Student: What is the target, and where does the binder sit on it?

Tutor: It is a bacterial HigA-family protein, the antidote of a toxin-antitoxin module. The site is mostly helical, with a hydrophobic stretch bordered by polar and charged side chains.

Student: Here is the target sequence: MAPTGISQNRLAGALGVNPRRISELVNGKRTFTADTALRLARFFDVSPRFWMGLQAQYDLDRAADALDGRLEREVQPRDELDK

And here is the starting 67-residue minibinder: SPEEEEEEARILIRIAIRAIAAYHGPPDERLLAFYRRQVEESPDIGDRIRAMMLSVIDELLREVRAQ

Co-folded model of the target and the binder:
Amino acid sequence: MAPTGISQNRLAGALGVNPRRISELVNGKRTFTADTALRLARFFDVSPRFWMGLQAQYDLDRAADALDGRLEREVQPRDELDK
Amino acid sequence: SPEEEEEEARILIRIAIRAIAAYHGPPDERLLAFYRRQVEESPDIGDRIRAMMLSVIDELLREVRAQ
């Protein structure tokens, strides 16, 4: 079992941010932003697109489920409007 | 040592994944499985980081499934 406060402090130091920012992110009290994604991308040498993509792609997955087929009924592709 | 550096990286990756996931509430099996597929399929990460992230996500999945 890793000590949570010490590990969060280590990440905060690595990213150059206040430890409160990390604890608030983990507790869901702060939004994950592009600024945080860029810092993670630099630290881990991974594309910022990857970090932002994790959250964004899951949002799309959940939204698609909630639409439950309504999108195809309610919105026609622009190219199909002339048919 | 290389082993200690890799373990520290895994610890930090775990915190990072938790920070990103928390936007949707406490991480659940659906979210972690979805993240796992994204990591597995991503062309944007190297093999070593991919392996560490998959290991971390699998650990988190085991914890959620044990509840």
């Amino acid at each position: 079992m890793a000590p949570t406060g010490i590990s969060q402090n280590r990440l905060a130091g690595a990213l150059g941010v206040n430890p409160r920012r990390i604890s608030e992110l983990v507790n869901g009290k702060r939004t994950f932003t592009a600024d945080t994604a860029l810092r993670l991308a630099r630290f881990f040498d991974v594309s910022p697109r990857f970090w932002m993509g994790l959250q964004a792609q899951y949002d799309l997955d959940r939204a698609a489920d909630a639409l439950d087929g309504r999108l195809e009924r309610e919105v026609q592709p622009r190219d199909e409007l002339d048919k | 040592s290389p082993e200690e550096e890799e373990e520290e990286a895994r610890i930090l990756i775990r915190i990072a994944i938790r920070a990103i996931a928390a936007y949707h509430g406490p991480p659940d099996e659906r979210l972690l499985a979805f993240y796992r597929r994204q990591v597995e399929e991503s062309p944007d990460i190297g093999d070593r980081i991919r392996a560490m992230m998959l290991s971390v996500i699998d650990e988190l999945l085991r914890e959620v499934r044990a509840q």

Tutor: The structures, and every verdict on whether binding rises, falls or holds, are computed rather than measured. Each replacement is made in the binder and judged against the working design, the best one so far.

Student: Is p.Leu31Glu expected to be affinity-enhancing or affinity-reducing?

Tutor: Expected to be reducing, so we keep the starting design. Leu31, in the binder's second helix, rests against target Tyr58. Glutamate still reaches it, but a carboxylate is probably a poorer partner for that aromatic ring.

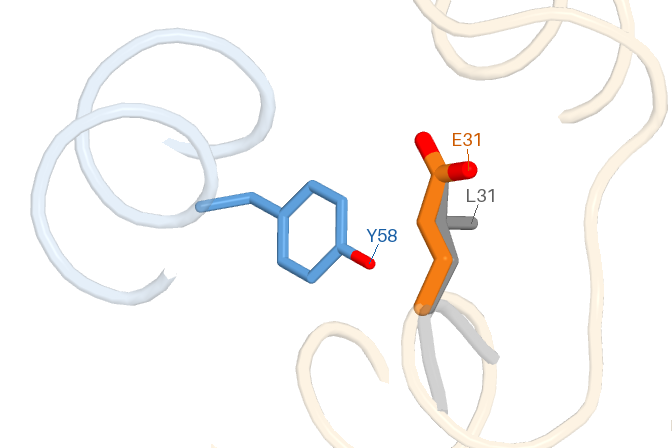
Position 31 with p.Leu31Glu beside target Tyr58, showing the old side chain in gray, the new in orange and the target in blue. In every panel, a dashed line is a polar contact in that particular model; the text counts only contacts that most of the models share.

Student: Are p.Ile13Val, p.Tyr23Gly and p.Tyr35Trp together likely to make the binder stickier?

Tutor: No, likely much less sticky, and we drop them. Val13 keeps the contact with target Phe44, and Trp35 stays on target Leu54, adding a hydrogen bond to its backbone. Gly23 loses the tyrosine's contact with target Gln55. Glycine may also loosen that loop, but no single replacement can be blamed.

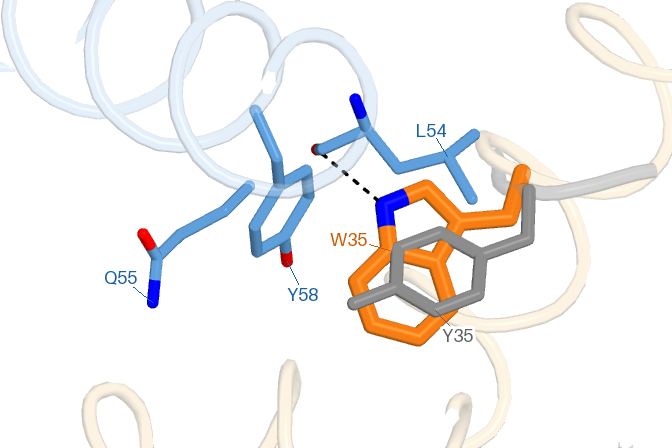
The replacement p.Tyr35Trp with target Leu54, Gln55 and Tyr58.

Student: What happens to binding if we go with p.Ala19Met?

Tutor: It is predicted to improve, and this becomes the working design. Ala19, in the first helix, touches only target Leu25. Methionine also reaches target Leu11, Ile22, Val26 and Leu40. Its long, flexible side chain seems to fill a hydrophobic pocket that alanine leaves largely empty.

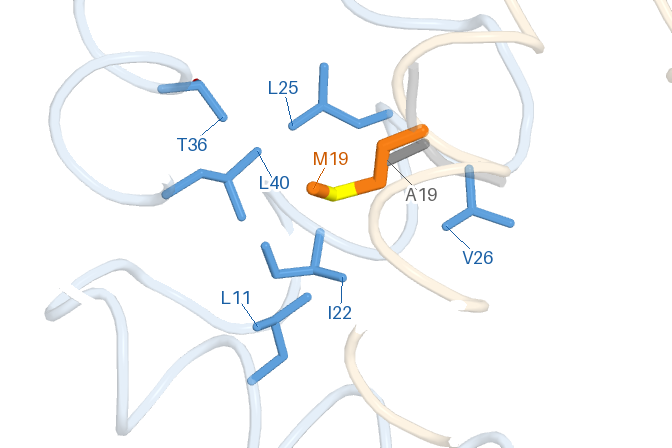
The replacement p.Ala19Met among target Leu11, Ile22, Leu25, Val26, Thr36 and Leu40.

Student: Are p.Leu12Gln, p.Asp28Tyr and p.Asp44Lys expected to enhance or reduce affinity?

Tutor: Expected to reduce it, so none is kept. In the first helix, Gln12 stays against target Leu11 and Phe43 but trades target Arg10 for Phe44. In the loops, Tyr28 finds no lasting partner, and Lys44 loses the aspartate's contact and backbone hydrogen bond with target Ser47. Any of these could contribute.

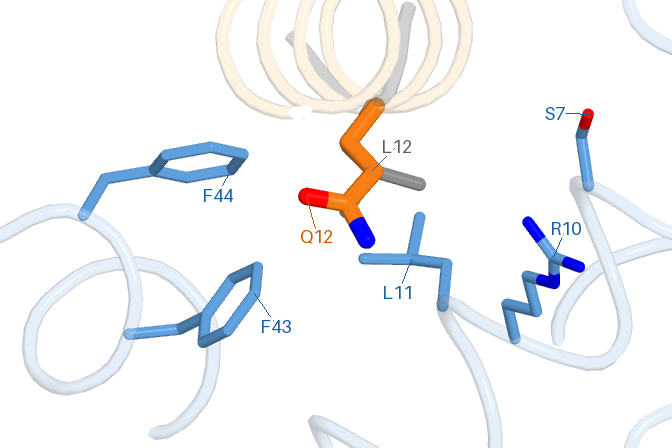
The replacement p.Leu12Gln with target Ser7, Arg10, Leu11, Phe43 and Phe44.

Student: Is p.Leu12His likely to make the binder stickier?

Tutor: No, likely unchanged, so Leu12 stays. Histidine makes the same trade as glutamine, leaving target Arg10 for Phe44 while keeping Leu11 and Phe43. The position apparently accepts some polarity, and that trade alone probably doesn't explain the previous result.

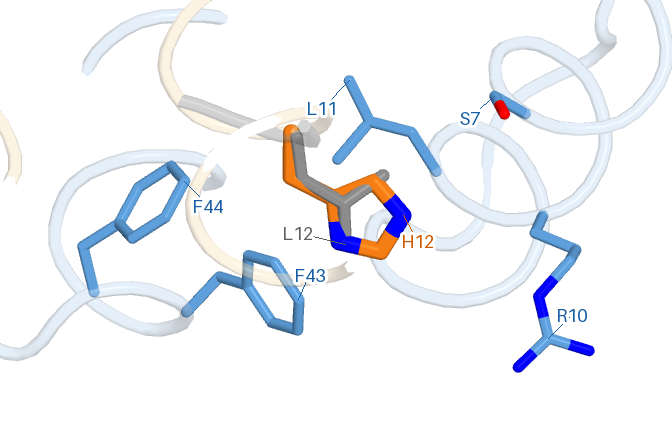
The replacement p.Leu12His with target Ser7, Arg10, Leu11, Phe43 and Phe44.

Student: What happens if we go with p.His24Leu?

Tutor: Predicted binding gets much weaker, and we keep histidine. From the loop after the first helix, His24 touches target Tyr58 and Asp59. Leucine keeps Tyr58 but shifts from Asp59 to Gln55, while binder Ile20 loses its backbone hydrogen bond to Gln55. A purely hydrophobic side chain seems ill suited to this acidic edge.

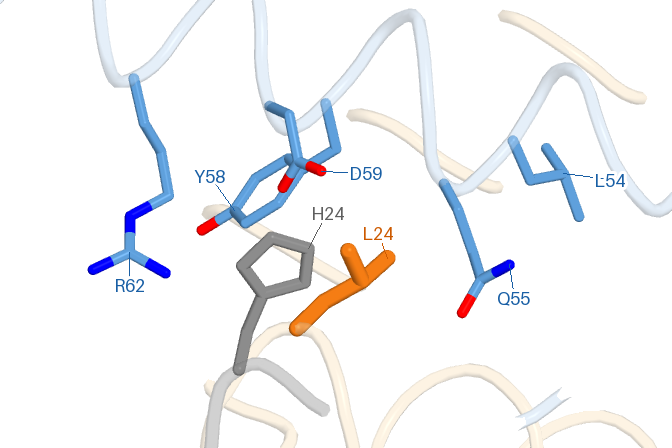
The replacement p.His24Leu with target Leu54, Gln55, Tyr58, Asp59 and Arg62.

Student: Do you expect p.Ala21Leu, p.Ala22Gly and p.Arg48Leu to enhance or reduce affinity?

Tutor: To reduce it, so they are set aside. Positions 21 and 48 have no stable target contact before or after, and 22 only grazes target Leu25, Val26 and Gly28 either way. Those contacts explain little. The effect may be indirect, since binder Met19 loses touch with target Leu11 and Leu40.

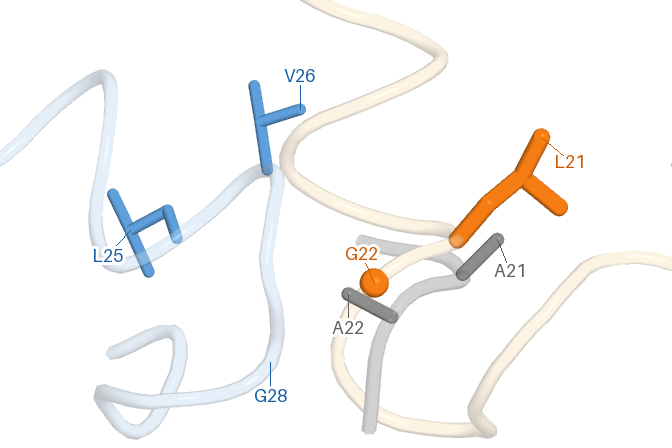
The replacements p.Ala22Gly and p.Ala21Leu with target Leu25, Val26 and Gly28.

Student: Are p.Arg30Met, p.Leu31Ala and p.Ile45Val likely to make it stickier?

Tutor: No, likely far less sticky, and the working design stands. Binder Arg30, in the second helix, forms salt bridges with target Asp61 and Asp65, which methionine cannot. Ala31 offers target Tyr58 less surface, and Val45 keeps target Phe50 but loses Val46. Both charge pairing and packing suffer, in shares we can't separate.

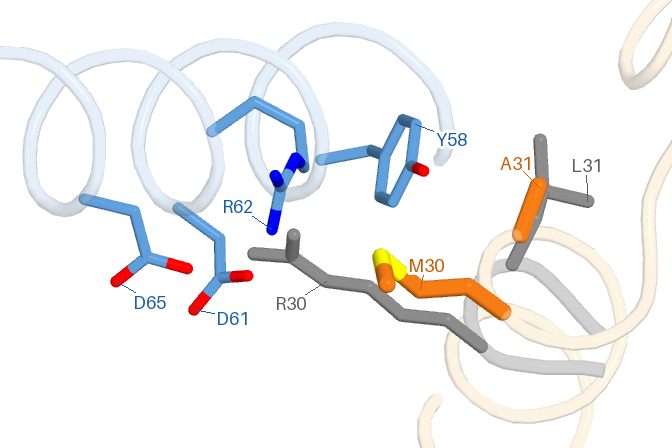
The replacements p.Arg30Met and p.Leu31Ala with target Tyr58, Asp61, Arg62 and Asp65.

Student: What happens with p.Ile13Leu, p.Phe34Met and p.Gln38Val?

Tutor: Modelled binding gets weaker, so we leave them out. Leu13 still meets target Phe44. In the second helix, Met34 loses the contact with target Asp61, and Val38 cannot make glutamine's hydrogen bond to target Gln57. Binder Arg30 also loses its salt bridge to Asp61, so thinner polar contacts may be the cause.

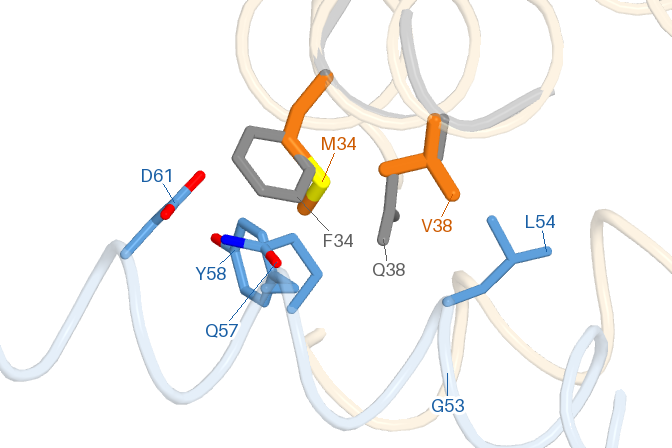
The replacements p.Phe34Met and p.Gln38Val with target Gly53, Leu54, Gln57, Tyr58 and Asp61.

Student: Are p.Leu12Ile, p.Arg18Gln and p.Phe34Leu expected to be enhancing or reducing?

Tutor: Expected to be strongly reducing, and none is kept. Ile12 touches the same target residues that histidine did. Gln18 meets target Pro3 where arginine brushed Thr4 and Val26, and Leu34 retains phenylalanine's partners. Binder Ile20 loses its hydrogen bond to target Gln55, but the contacts don't readily explain so large a drop.

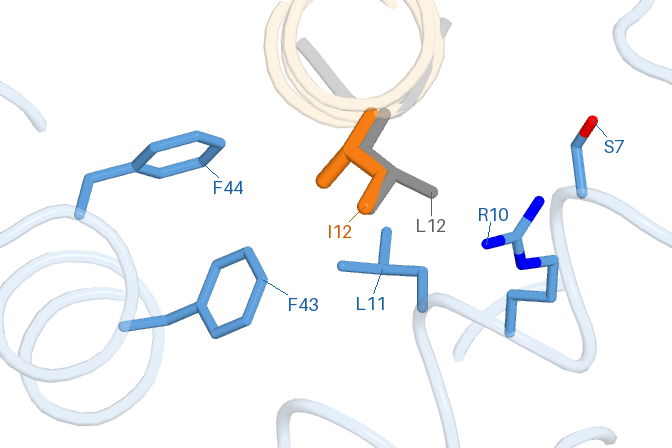
The replacement p.Leu12Ile with target Ser7, Arg10, Leu11, Phe43 and Phe44.

Student: Are p.Ile17Phe, p.Asp28Ser and p.Tyr35Trp likely to make the binder stickier?

Tutor: Yes, likely stickier, and all three join Met19 in the working design. In the first helix, Ile17 has no regular target contact, whereas phenylalanine reaches target Trp51 and Leu54. Trp35 again lies against Leu54 and hydrogen-bonds to its backbone, while Ser28 only skims target Arg62. Binder Arg18 also gains a hydrogen bond to the backbone of target Val26. Fuller aromatic packing is a plausible reason, but Trp35 also appeared in a much poorer design, and no replacement earns the credit alone.

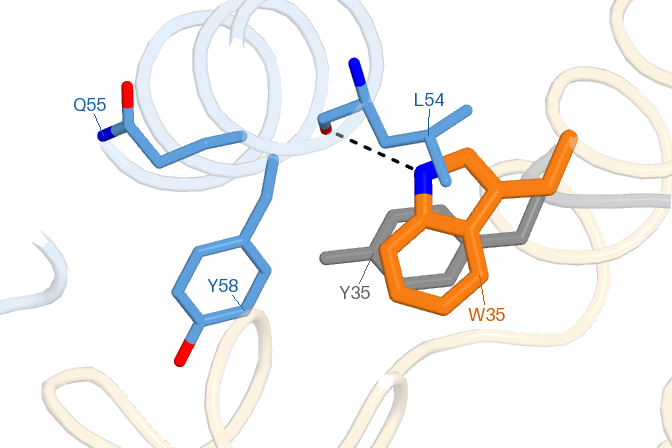
The replacement p.Tyr35Trp with target Leu54, Gln55 and Tyr58.

Student: What happens to binding with p.Arg30Glu?

Tutor: It is predicted to weaken, so arginine stays. The salt bridges to target Asp61 and Asp65 vanish, and glutamate finds no other partner. As the only change, it is good evidence that this acidic patch prefers a positive charge opposite it.

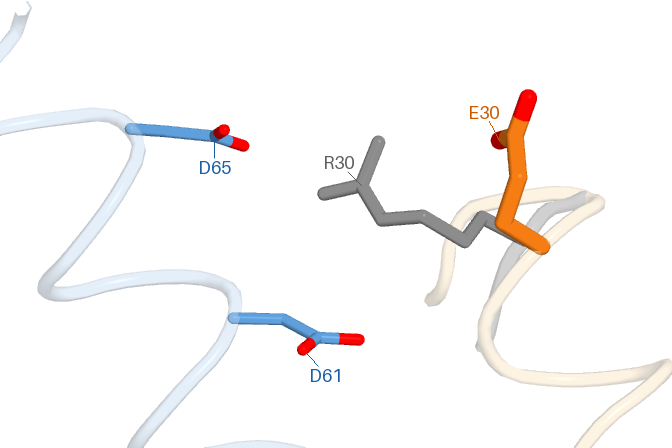
The replacement p.Arg30Glu with target Asp61 and Asp65.

Student: Are p.Arg18Thr, p.Ala21Gly and p.Asp44Pro expected to enhance or reduce affinity?

Tutor: Expected to reduce it sharply, so we drop them. Thr18 touches target Val26 but loses arginine's hydrogen bond to its backbone. Gly21 swaps packing against target Tyr58 for a backbone hydrogen bond, and position 44 only grazes target Asp45 either way. Binder Tyr23 comes away from target Lys29, Arg30 and Thr31, suggesting that its loop shifts.

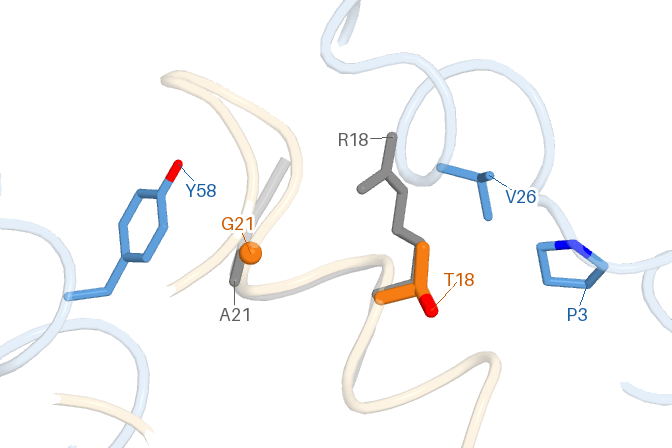
The replacements p.Arg18Thr and p.Ala21Gly with target Pro3, Val26 and Tyr58.

Student: Is p.Ile20Trp likely to make it stickier?

Tutor: No, likely much less sticky, and Ile20 stays. At the end of the first helix, isoleucine nestles among target Phe32, Trp51, Leu54 and Gln55. Tryptophan reaches Tyr58 but loses Trp51 and Gln55, and binder Phe17 loses Trp51 too. The ring is probably too bulky for a space that is already well filled.

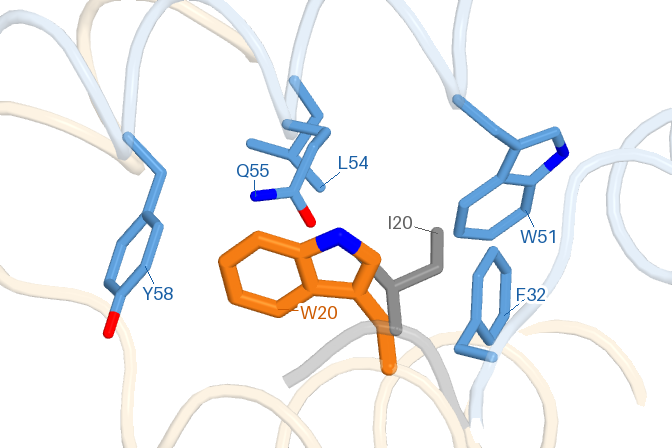
The replacement p.Ile20Trp with target Phe32, Trp51, Leu54, Gln55 and Tyr58.

Student: What happens if we go with p.His24Arg?

Tutor: Nothing really; predicted binding is roughly unchanged, so histidine stays. Arginine keeps the contacts with target Tyr58 and Arg62 and adds a salt bridge to target Asp59. Exposure to water or the nearby positive Arg62 may offset that gain. Taken with the leucine result, this suggests the position needs polarity more than a full charge.

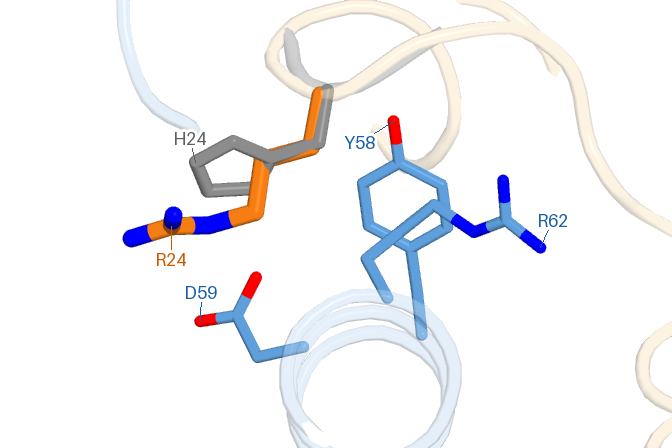
The replacement p.His24Arg with target Tyr58, Asp59 and Arg62.

Student: Are p.Ala21Ser, p.Ala22Pro and p.Arg30Leu expected to be enhancing or reducing?

Tutor: Expected to be strongly reducing, and they are not kept. Ser21 stays against target Tyr58. Pro22 touches target Val26, Gly28 and Tyr58 but loses alanine's backbone hydrogen bond to Tyr58, and Leu30 gives up the salt bridges to target Asp61 and Asp65. That fits the other losses of binder Arg30, though proline may also distort the loop.

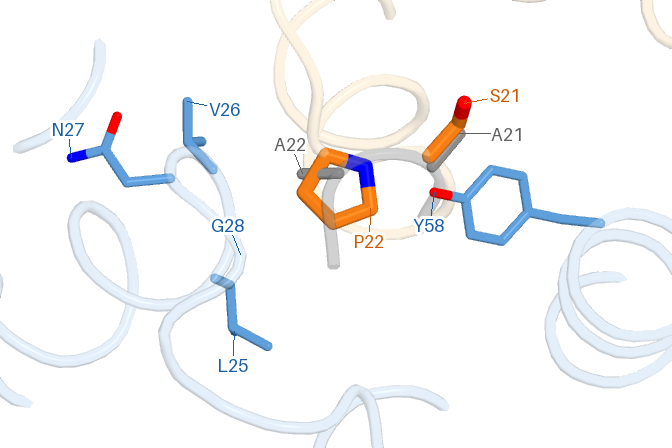
The replacements p.Ala22Pro and p.Ala21Ser with target Leu25, Val26, Asn27, Gly28 and Tyr58.

Student: Is p.Phe34Thr likely to make the binder stickier?

Tutor: No, likely unchanged, so Phe34 stays. In this working design it touches only target Gln57, and threonine does the same. The aromatic ring seems dispensable here.

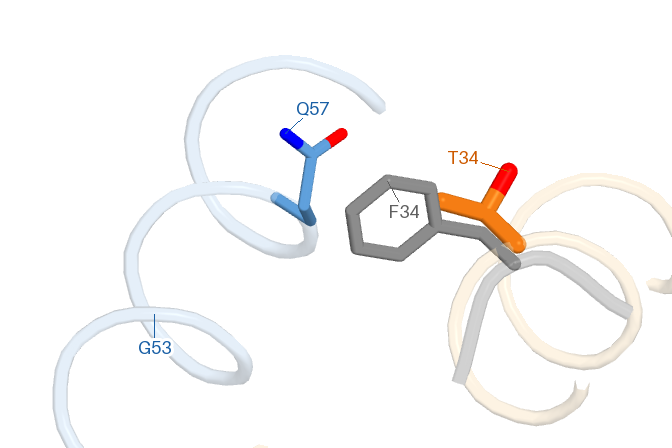
The replacement p.Phe34Thr with target Gly53 and Gln57.

Student: Which design is best overall?

Tutor: The one carrying p.Ile17Phe, p.Ala19Met, p.Asp28Ser and p.Tyr35Trp. It is predicted to bind far better than the start, with a confidently modelled interface.

Its sequence is: SPEEEEEEARILIRIAFRMIAAYHGPPSERLLAFWRRQVEESPDIGDRIRAMMLSVIDELLREVRAQ

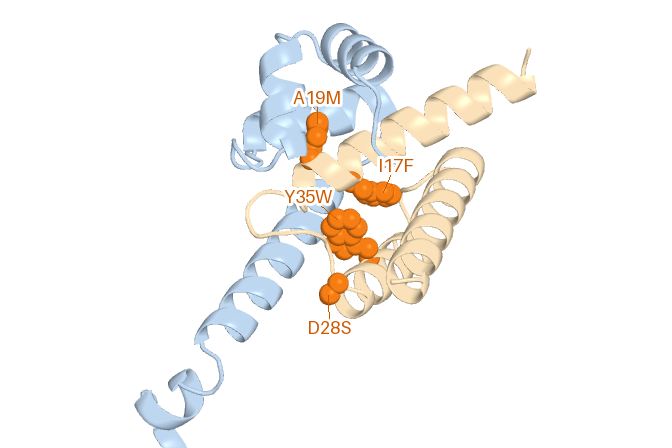
The final complex, with the target in pale blue, the binder in pale orange and side chains that differ from the start as orange spheres.

Student: So what does this target want from a binder?

Tutor: The predictions favor a first helix whose hydrophobic side chains match the available space. That means a long, flexible methionine at 19 for the pocket around target Leu11, Ile22, Leu25 and Leu40, and a compact isoleucine at 20 against target Phe32 and Trp51. They also favor Phe17 and Trp35 around target Leu54, though only as a set with Ser28.

Toward the polar edge, they favor hydrophobic Leu31 on target Tyr58, histidine or arginine at 24, and arginine at 30 facing target Asp61 and Asp65. There is latitude at 12 for histidine and at 34 for threonine.

They argue against a bulky ring at 20, leucine at 24, and negative charge at 30 or 31. Glycine or proline at binder positions 21 to 23 also deserves caution, since every design that introduced one there is predicted to bind more weakly, though always alongside other replacements.